# Mutating a helical minibinder against translation initiation factor IF-3

Target, IF-3 from Mycoplasmoides (possibly a single domain of the protein): MIQLAQNAKHPSKKEQKPLVNEQIAFNQFTLIDENSTNLGIVKMENALKLAQEKQLDLVLIAPNPTKPIVKLLDFGRYTYDLKRKKRQAKKNQTIIQTKEVVVKPTIAKHDLEFRAKQSKNWIEKGHHVKFIVRAFGRVSTRIELIEKVFDDFYQLVKDVVEIQKPLTASSKTMYAALLVPLKR

Starting binder, 72 residues: SFNELQMALSALYEELEEELSELTIEELEEKIFERIEELMEEYGDDEDYADWIIFIYDVMRDYFKKEKEKLQ

This is the structural model for those sequences.
């Protein structure tokens, strides 16, 4: 008797694949055609017929029980294109984020240096840095302090960034600049 | 897990559907991009998850762009 059926049959790789065609456990769903056009809610039987007529597959892309979404596409072509995109993505494609650095004009030198090091790490990964100076109370009237803290920060990172948007007021109490990776 | 990623992506679809009339195309694209980068940071160490996230990003962008065009 097989007793120990410890679920090695539950390999992550098989569960990690998209569900296609008859593997999709919904009787109806929102169907997106091969041109990304929303065909509305269709029954599985009609979707399979349409897929066969177009020589395409159904791929489950959103398994939400209240609004399942399925897309028509050539699954063989998808796996081929994915393999090709993997080679390109491994070459250096990153999704770019804008990271915020928020400081007061009175920030201590060692804290500013820490922020600069943090920003260099983000820039090296291809991210952008939004440098924000928040000034409250009587400091908000002293633009020279606001400009100096940005100048000090920029000097710490100038070897790896360029200024895309100069330091400008975004409100009474906030100034912001946008820094991006230096092109090389 | 893959199921957790799929549920997160499904939730993003629902969120964007609800906000479609309120957001500009630029705001939609920005929101999709931000959420996709969050998922890439959380799940992207696994190459198969990263591939799926990239695929879904392309599908979402095209889908919501077309849906927005229908409105205006």
């Amino acid at each position: 008797m097989i007793q120990l059926a410890q679920n090695a049959k539950h390999p992550s790789k098989k569960e990690q694949k998209p569900l296609v065609n008859e593997q999709i456990a919904f009787n109806q769903f929102t169907l997106i055609d091969e041109n990304s056009t929303n065909l509305g809610i269709v029954k599985m039987e009609n979707a399979l017929k349409l897929a066969q007529e177009k020589q395409l597959d159904l791929v489950l892309i959103a398994p939400n029980p209240t609004k399942p979404i399925v897309k028509l596409l050539d699954f063989g072509r998808y796996t081929y294109d994915l393999k090709r995109k993997k080679r390109q993505a491994k070459k250096n494609q990153t999704i770019i984020q804008t990271k915020e650095v928020v400081v007061k004009p009175t920030i201590a030198k060692h804290d500013l240096e820490f922020r600069a090091k943090q920003s260099k790490n983000w820039i090296e990964k291809g991210h952008h840095v939004k440098f924000i100076v928040r000034a409250f109370g009587r400091v908000s009237t002293r633009i020279e302090l606001i400009e100096k803290v940005f100048d000090d920060f920029y000097q710490l990172v100038k070897d790896v960034v360029e200024i895309q948007k100069p330091l400008t007021a975004s409100s009474k109490t906030m100034y912001a600049a946008l820094l991006v990776p230096l092109k090389r | 897990s893959f199921n957790e990623l799929q549920m997160a992506l499904s939730a993003l679809y629902e969120e964007l559907e609800e906000e479609l009339s309120e957001l500009t195309i630029e705001e939609l694209e920005e929101k999709i991009f931000e959420r996709i980068e969050e998922l890439m940071e959380e799940y992207g160490d696994d190459e198969d998850y990263a591939d799926w996230i990239i695929f879904i990003y392309d599908v979402m962008r095209d889908y919501f762009k077309k849906e927005k065009e229908k409105l205006q």

The site has a central strand surface, formed by target I32, I61, I69, K71 and L73. Around it, target Q16 and P18 make one edge, and target loops supply N35, S36, N38, P63 and N64. A neighbouring target helix presents Y78, L82, K85 and K86, with K90 further along the chain. The binder meets this surface with helices 1 and 3.

Every structure and outcome here is computed, and none is measured. Each mutant is built on and compared with the parent, meaning the best design so far.

## 1. F2R

Binder F2, at the start of helix 1, rests against target Q16. According to the prediction, F2R makes the binder worse at holding the target. The mutant has no reliable placement, so the contacts of R2 are unknown. A flexible, charged side chain is probably a poor substitute for a flat ring at this edge. The starting design remains the parent.

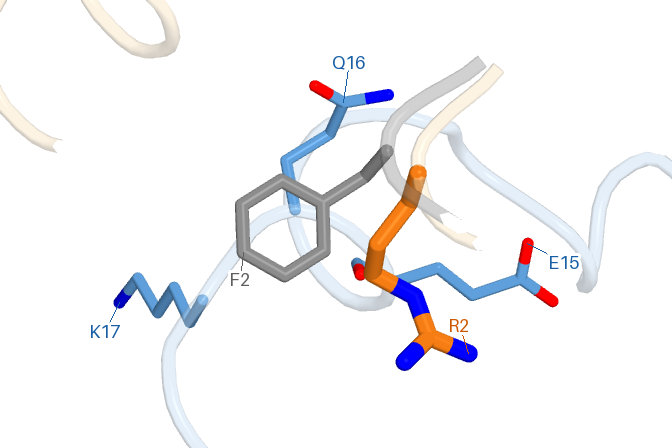
F2R overlaid on the parent's pose, with the old side chain in gray, the new one in orange, and target E15, Q16 and K17 in blue. The close-ups each come from a single predicted structure, whose polar contacts are dashed; a bond that most other predictions lack is treated as absent in the text.

## 2. F2I/E47M/D48P/D62S

Binder F2 touches target Q16, binder E47 and D48 form salt bridges with target K90 and K86 respectively, and binder D62 grazes target S36. Per the model, this combination probably lowers affinity for the target. No dependable binding geometry emerges. Losing the ring, removing acids beside lysines and putting proline into helix 3 could each contribute, but their effects cannot be separated here. The parent is kept.

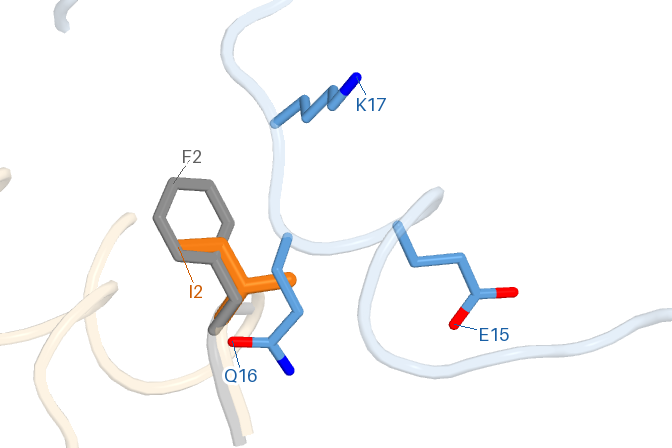
F2I overlaid on the parent's pose, beside target E15, Q16 and K17.

## 3. D58L

Binder D58, on helix 3, pairs its charge with target K85. When D58L is modeled, the complex with the target is destabilized. The binder's position is too uncertain to assign contacts to L58. A plausible reading is that a bulky hydrocarbon suits this polar spot poorly, since it takes up room near the lysine without offering it a partner. D58 stays.

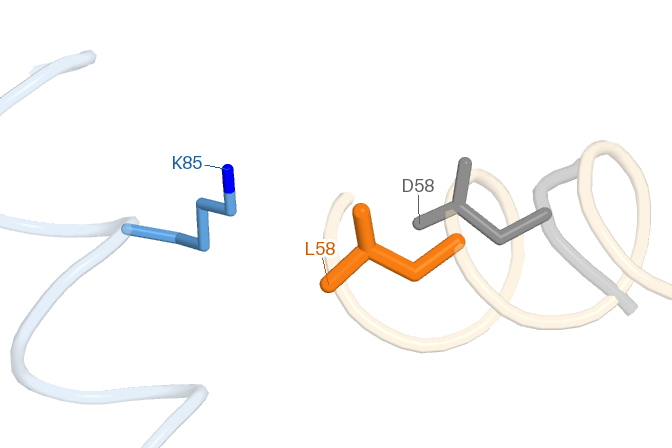
D58L and target K85.

## 4. E37L/E47L/D51L/D58G

Binder E37, on helix 2, has no persistent contact with the target. Binder E47, D51 and D58 form salt bridges with target K90, K86 and K85 respectively, and D51 also leans on target L82. Incorporating these mutations is expected to leave affinity about where it is.

The binder shifts, with L47 lying against target K86 and A89 and L51 against target L82 and K85. Binder L37 and G58 find no steady partner. Lysine has a long hydrocarbon stem, and packing against it may offset the lost charge pairs. These salt bridges thus appear replaceable in this combination, but with no gain the mutant is set aside.

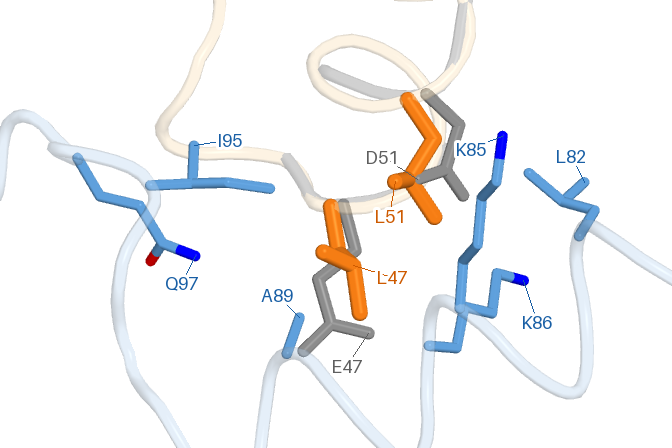
D51L and E47L near target L82, K85, K86 and A89, with the parent overlaid on the mutant's pose.

## 5. K66N

Binder K66, late in helix 3, hydrogen-bonds to the backbone of target N35 and lies against target S36. Compared with the parent, K66N is predicted to be roughly equivalent. The shorter N66 only brushes those residues, and binder S10 loses its contact with target N64. The lysine's hydrogen bond seems to be worth little, perhaps because water can satisfy the loop equally well. The parent is unchanged.

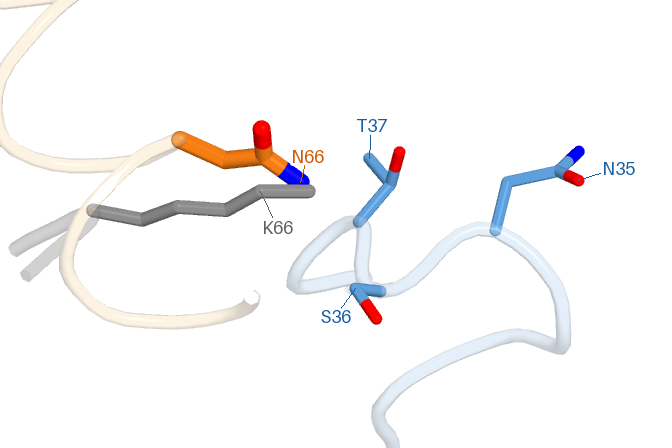
K66N beside target N35, S36 and T37.

## 6. F2I

This mutant takes F2I alone, replacing the binder ring that sits against target Q16. Following F2I, the target is predicted to be bound less well than by the parent. The complex has no well-defined arrangement. This mutation is enough for a loss, though that does not clear its companions in mutant 2. Since isoleucine and arginine both fall short, the position probably favors phenylalanine's shape, beyond simple hydrophobicity. F2 is retained.

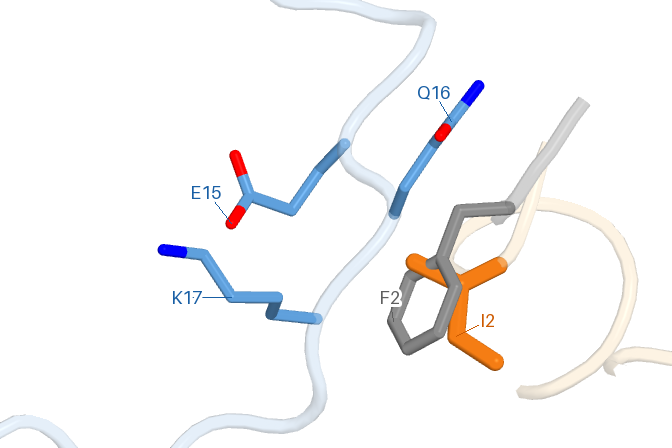
F2I with target E15, Q16 and K17.

## 7. E38Y

Binder E38 lies on helix 2 and has no lasting partner on the target. According to the prediction, E38Y makes the binder about as good at holding the target as before. Y38 finds no partner either, although the binder shifts and its S10 comes away from target N64. The ring is presumably too far from the site to add useful packing. The mutation is not adopted.

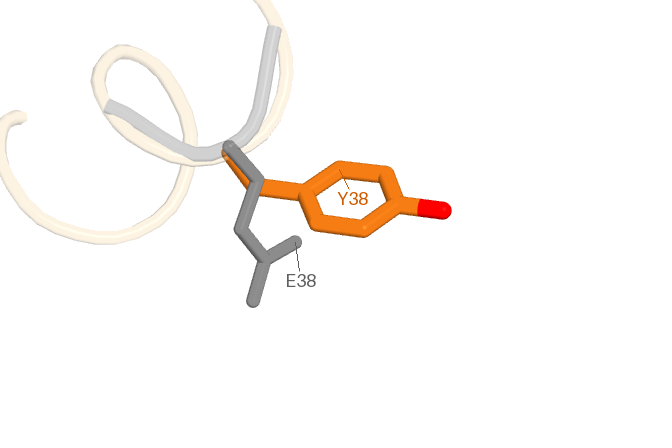
E38Y, with no target residue near enough to be drawn.

## 8. Y63A

Binder Y63, on helix 3, contacts target I32 and N38 and hydrogen-bonds to the latter. Per the model, Y63A probably boosts affinity for the target.

A63 keeps the contact with target I32 and gives up N38. The binder resettles, bringing its Y13 onto target I32 and its V59 onto target I61, while its S10 leaves target N64. The rigid tyrosine ring may have kept the helices from seating well on the hydrophobic strands, at a cost greater than its hydrogen bond repaid. Y63A is carried forward as the new parent.

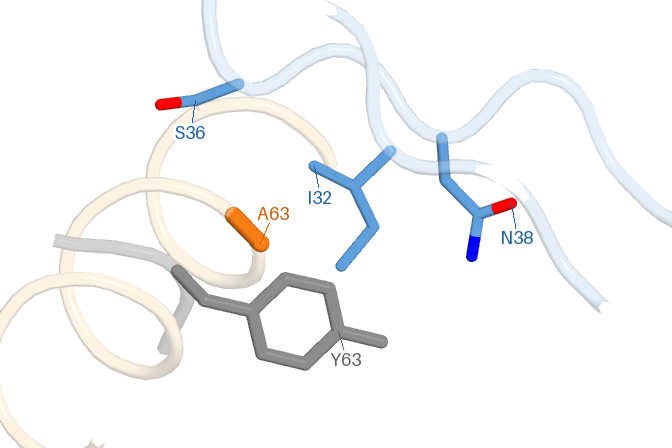
Y63A among target I32, S36 and N38.

## 9. Y13S

Binder Y13, on helix 1, now covers target I32 and I69. When Y13S is modeled, the complex is strongly destabilized, and the binder cannot be placed with any certainty. Serine retains a hydroxyl but has none of the ring's reach or surface, so the likely cause is lost packing over the isoleucines. The parent keeps Y13.

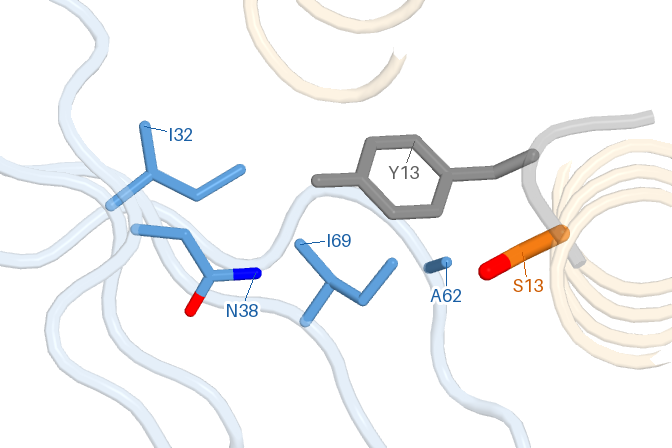
Y13S with target I32, N38, A62 and I69.

## 10. F33M

Binder F33 is on helix 2 and makes no sustained contact with the target. Incorporating F33M is predicted to boost affinity. M33 does not engage the target either, so the contacts do not explain the gain. An effect on how the binder's own helices fit together is possible, but remains a guess. F33M joins Y63A in the parent.

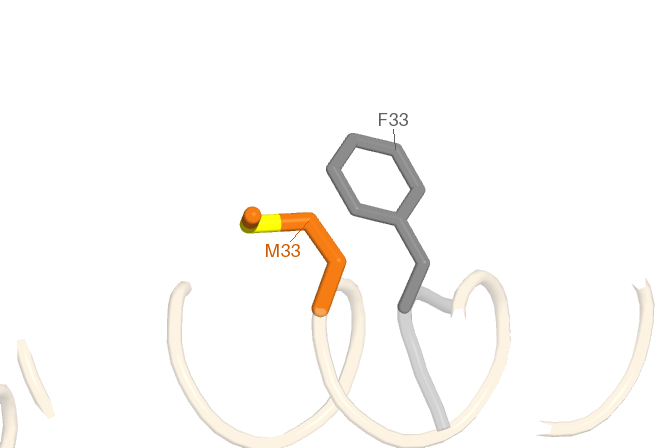
F33M, with no target residue within drawing range.

## 11. E17W/Y49H/I56V/A63S

Binder E17 forms a salt bridge with target K67, and binder Y49 skims target Q16. Binder I56 and A63 sit on target I61 and I32 respectively. Against the parent, this mutant is computed to be worse.

W17 lies on target N38 in place of the salt bridge, H49 has no stable contact, V56 scarcely reaches target I61, and S63 still meets target I32. Binder D48 gains a salt bridge with target K86, while binder F55 loses target V59. The missing charge at binder position 17 and thinner packing at 56 are reasonable suspects, though neither is isolated here. None of the mutations is kept.

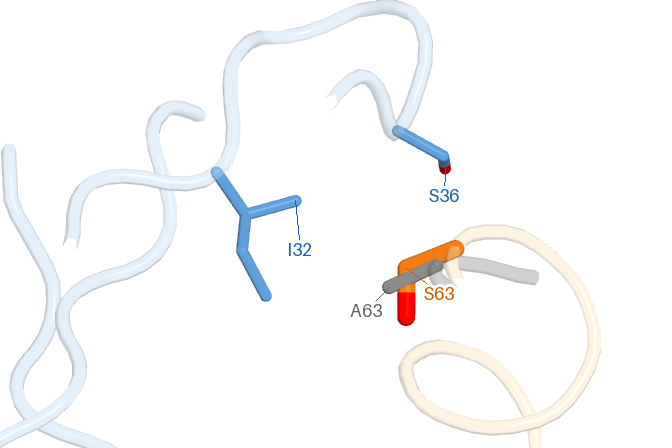
A63S beside target I32 and S36.

## 12. W52R

Binder W52, on helix 3, spreads across target P18, V59 and I61. Following W52R, the target is expected to be bound more weakly than by the parent. R52 hydrogen-bonds to the backbone of target L60 and I61, while binder F2 loses its contacts with target E15, K17 and P18. The new polar bonds apparently do not make up for the broad nonpolar face of the indole, which may also help keep F2 seated. W52 stays.

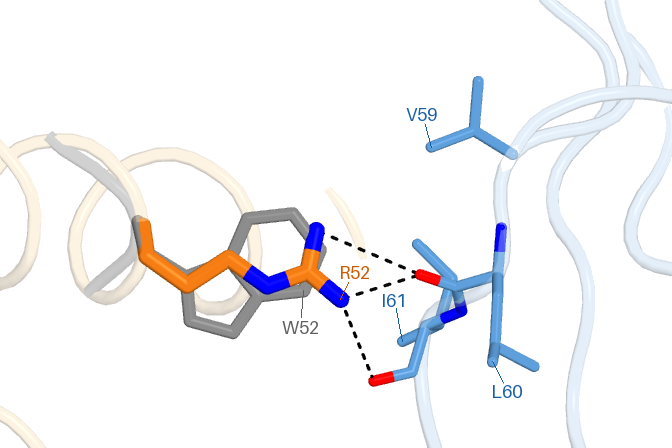
W52R at target V59, L60 and I61, with the parent overlaid on the mutant's pose.

## 13. E17Q

Binder E17, on helix 1, pairs with target K67, and glutamine offers nearly the same shape without the charge. According to the prediction, E17Q weakens the binder's hold on the target. Q17 makes no lasting contact, and binder F2 slips off target E15. The negative charge itself probably matters, which also fits the loss in mutant 11, where tryptophan occupies this position. The parent keeps E17.

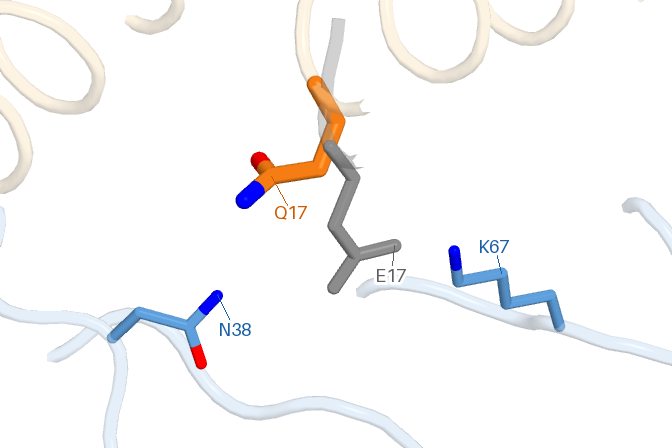
E17Q with target N38 and K67.

## 14. Y13A/E47N/I54V/A63G

Binder Y13 lies over target I32 and I69, and binder E47 pairs with target K90. Binder I54 just reaches target Y78, and binder A63 touches target I32. Per the model, the set probably lowers affinity by a large margin. There is no trustworthy arrangement from which to read new contacts. Removal of the Y13 ring is the leading suspect given Y13S, but the other mutations may contribute, including a glycine that could loosen helix 3. The mutant is dropped.

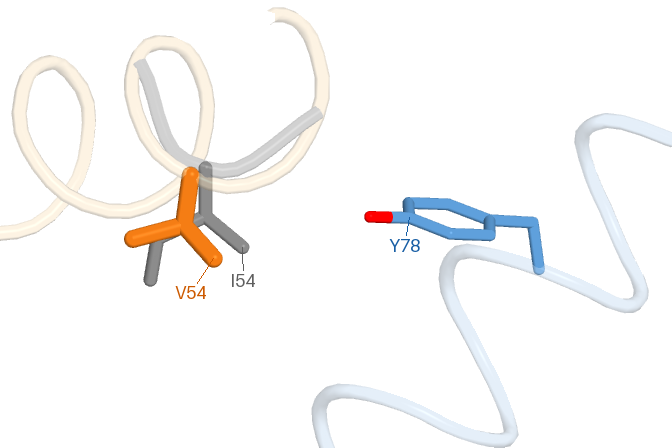
I54V overlaid on the parent's pose, next to target Y78.

## 15. D58W

In the current parent, binder D58 hydrogen-bonds to target Y78. When D58W is modeled, the complex is less stable. W58 lies against target K85, the binder moves, and its K66 gains a hydrogen bond to the backbone of target N35. Together with D58L, this suggests that large nonpolar side chains suit the position poorly. Glycine is tolerated in mutant 4, although only tested alongside other changes. D58 is retained.

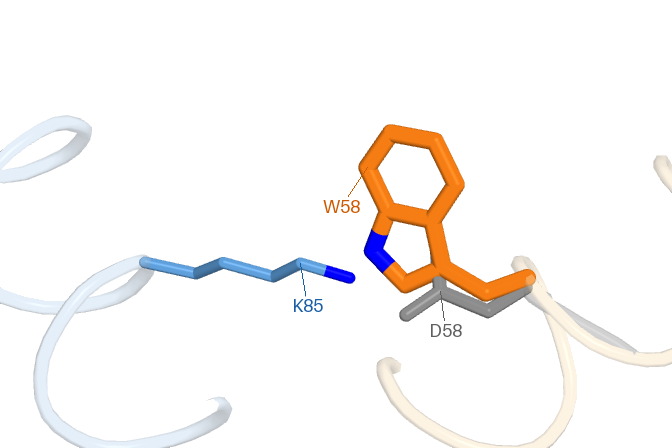
D58W and target K85, with the parent overlaid on the mutant's pose.

## 16. Y49N/I54E/I56Q/D62N

Binder Y49, I54 and D62 make only glancing contact with target Q16, Y78 and S36 respectively, while binder I56 rests on target I61. Incorporating these mutations is predicted to boost affinity greatly.

E54 forms a salt bridge with target K85, and Q56 hydrogen-bonds to the backbone of target I61. Binder N49 and N62 remain marginal contacts. On helix 1, S10 moves from target A62 to N64, where it bonds to the backbone, and Y13 trades target I32 for I61. Binder F55 loses target V59.

The gain plausibly comes from giving a target lysine and a strand backbone well-placed polar partners, but no mutation is tested alone, so the credit belongs to the set. All four enter the parent.

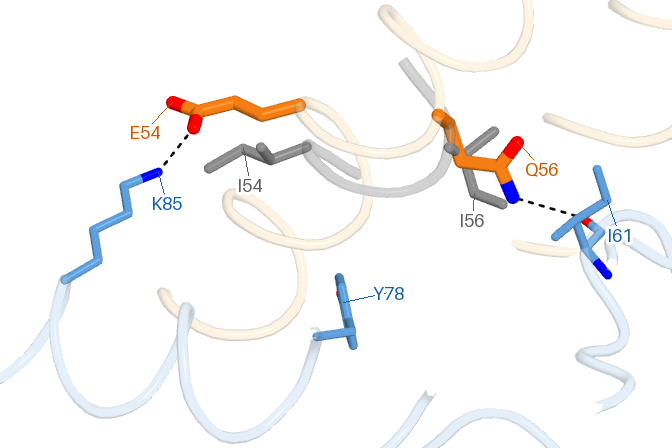
I54E and I56Q with target I61, Y78 and K85.

## 17. A63M

Binder A63 sits against target I32. Relative to the new parent, A63M is predicted to be about equivalent. M63 reaches both target I32 and N38, and binder F55 picks up target K71. The position evidently has room for a longer, flexible side chain in this parent, so the earlier difficulty with tyrosine may concern shape or rigidity more than size. A63 stays.

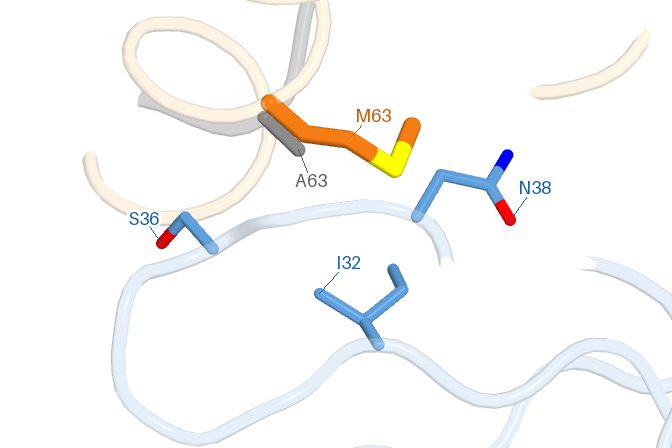
A63M among target I32, S36 and N38.

## 18. F55W

Binder F55, on helix 3, nestles against target L73 and Y78. Following F55W, the target is expected to be bound about as well as by the parent. W55 keeps those partners and extends to target I61 and K71. Binder Q6 gains a hydrogen bond to the backbone of target L60, and binder S10 touches target A62. The added contacts bring no clear benefit, perhaps because phenylalanine already supplies the packing that matters. The parent is kept.

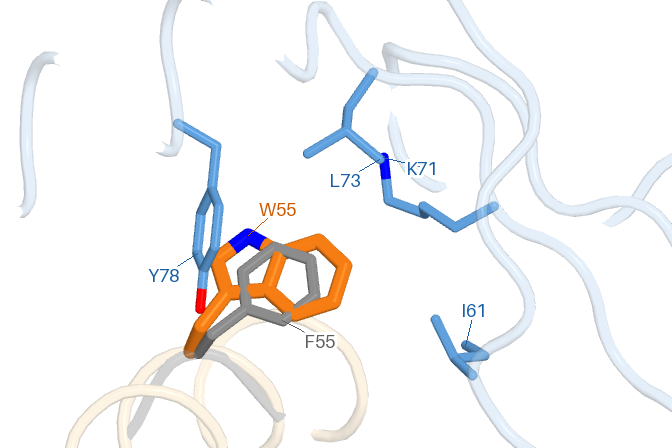
F55W with target I61, K71, L73 and Y78.

## The resulting design

The best design is mutant 16, which carries F33M/Y49N/I54E/I56Q/D62N/Y63A relative to the start. It is predicted to bind far better than the starting design, with a well-defined modeled interface.

Final sequence: SFNELQMALSALYEELEEELSELTIEELEEKIMERIEELMEEYGDDEDNADWIEFQYDVMRNAFKKEKEKLQ

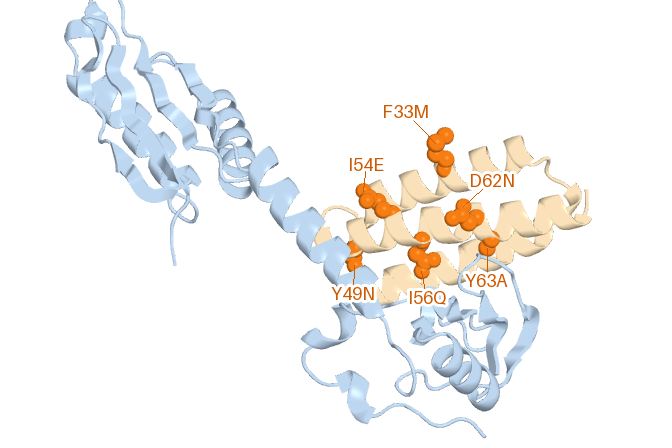
The whole final complex, with the target in pale blue, the binder in pale orange, and side chains that differ from the start as orange spheres.

## What this target wants from a binder

The predictions favor aromatic side chains over the target's strands and the adjoining edge. Binder Y13 covers target I61, A62 and I69, and both mutants lacking it show large predicted losses. Binder W52 spans target P18, I61 and Y78, while binder F2 lies along target E15 to P18. At binder position 55, facing target L73 and Y78, phenylalanine and tryptophan do about equally well.

Around this core, the predictions favor well-placed polar groups. The clearest case is an acid at binder position 17, facing target K67. Binder E54 beside target K85 and binder Q56 at the backbone of target I61 are favored as part of a set with binder N49 and N62. At binder position 63, over target I32, alanine is preferred to tyrosine and methionine is tolerated. Methionine is also favored over phenylalanine at binder position 33, for reasons the interface does not reveal.

The changes to avoid, by these predictions, are removing the rings at binder positions 2, 13 and 52, neutralizing position 17, and placing a bulky nonpolar residue at 58. Extra contacts alone do not reliably improve predicted binding.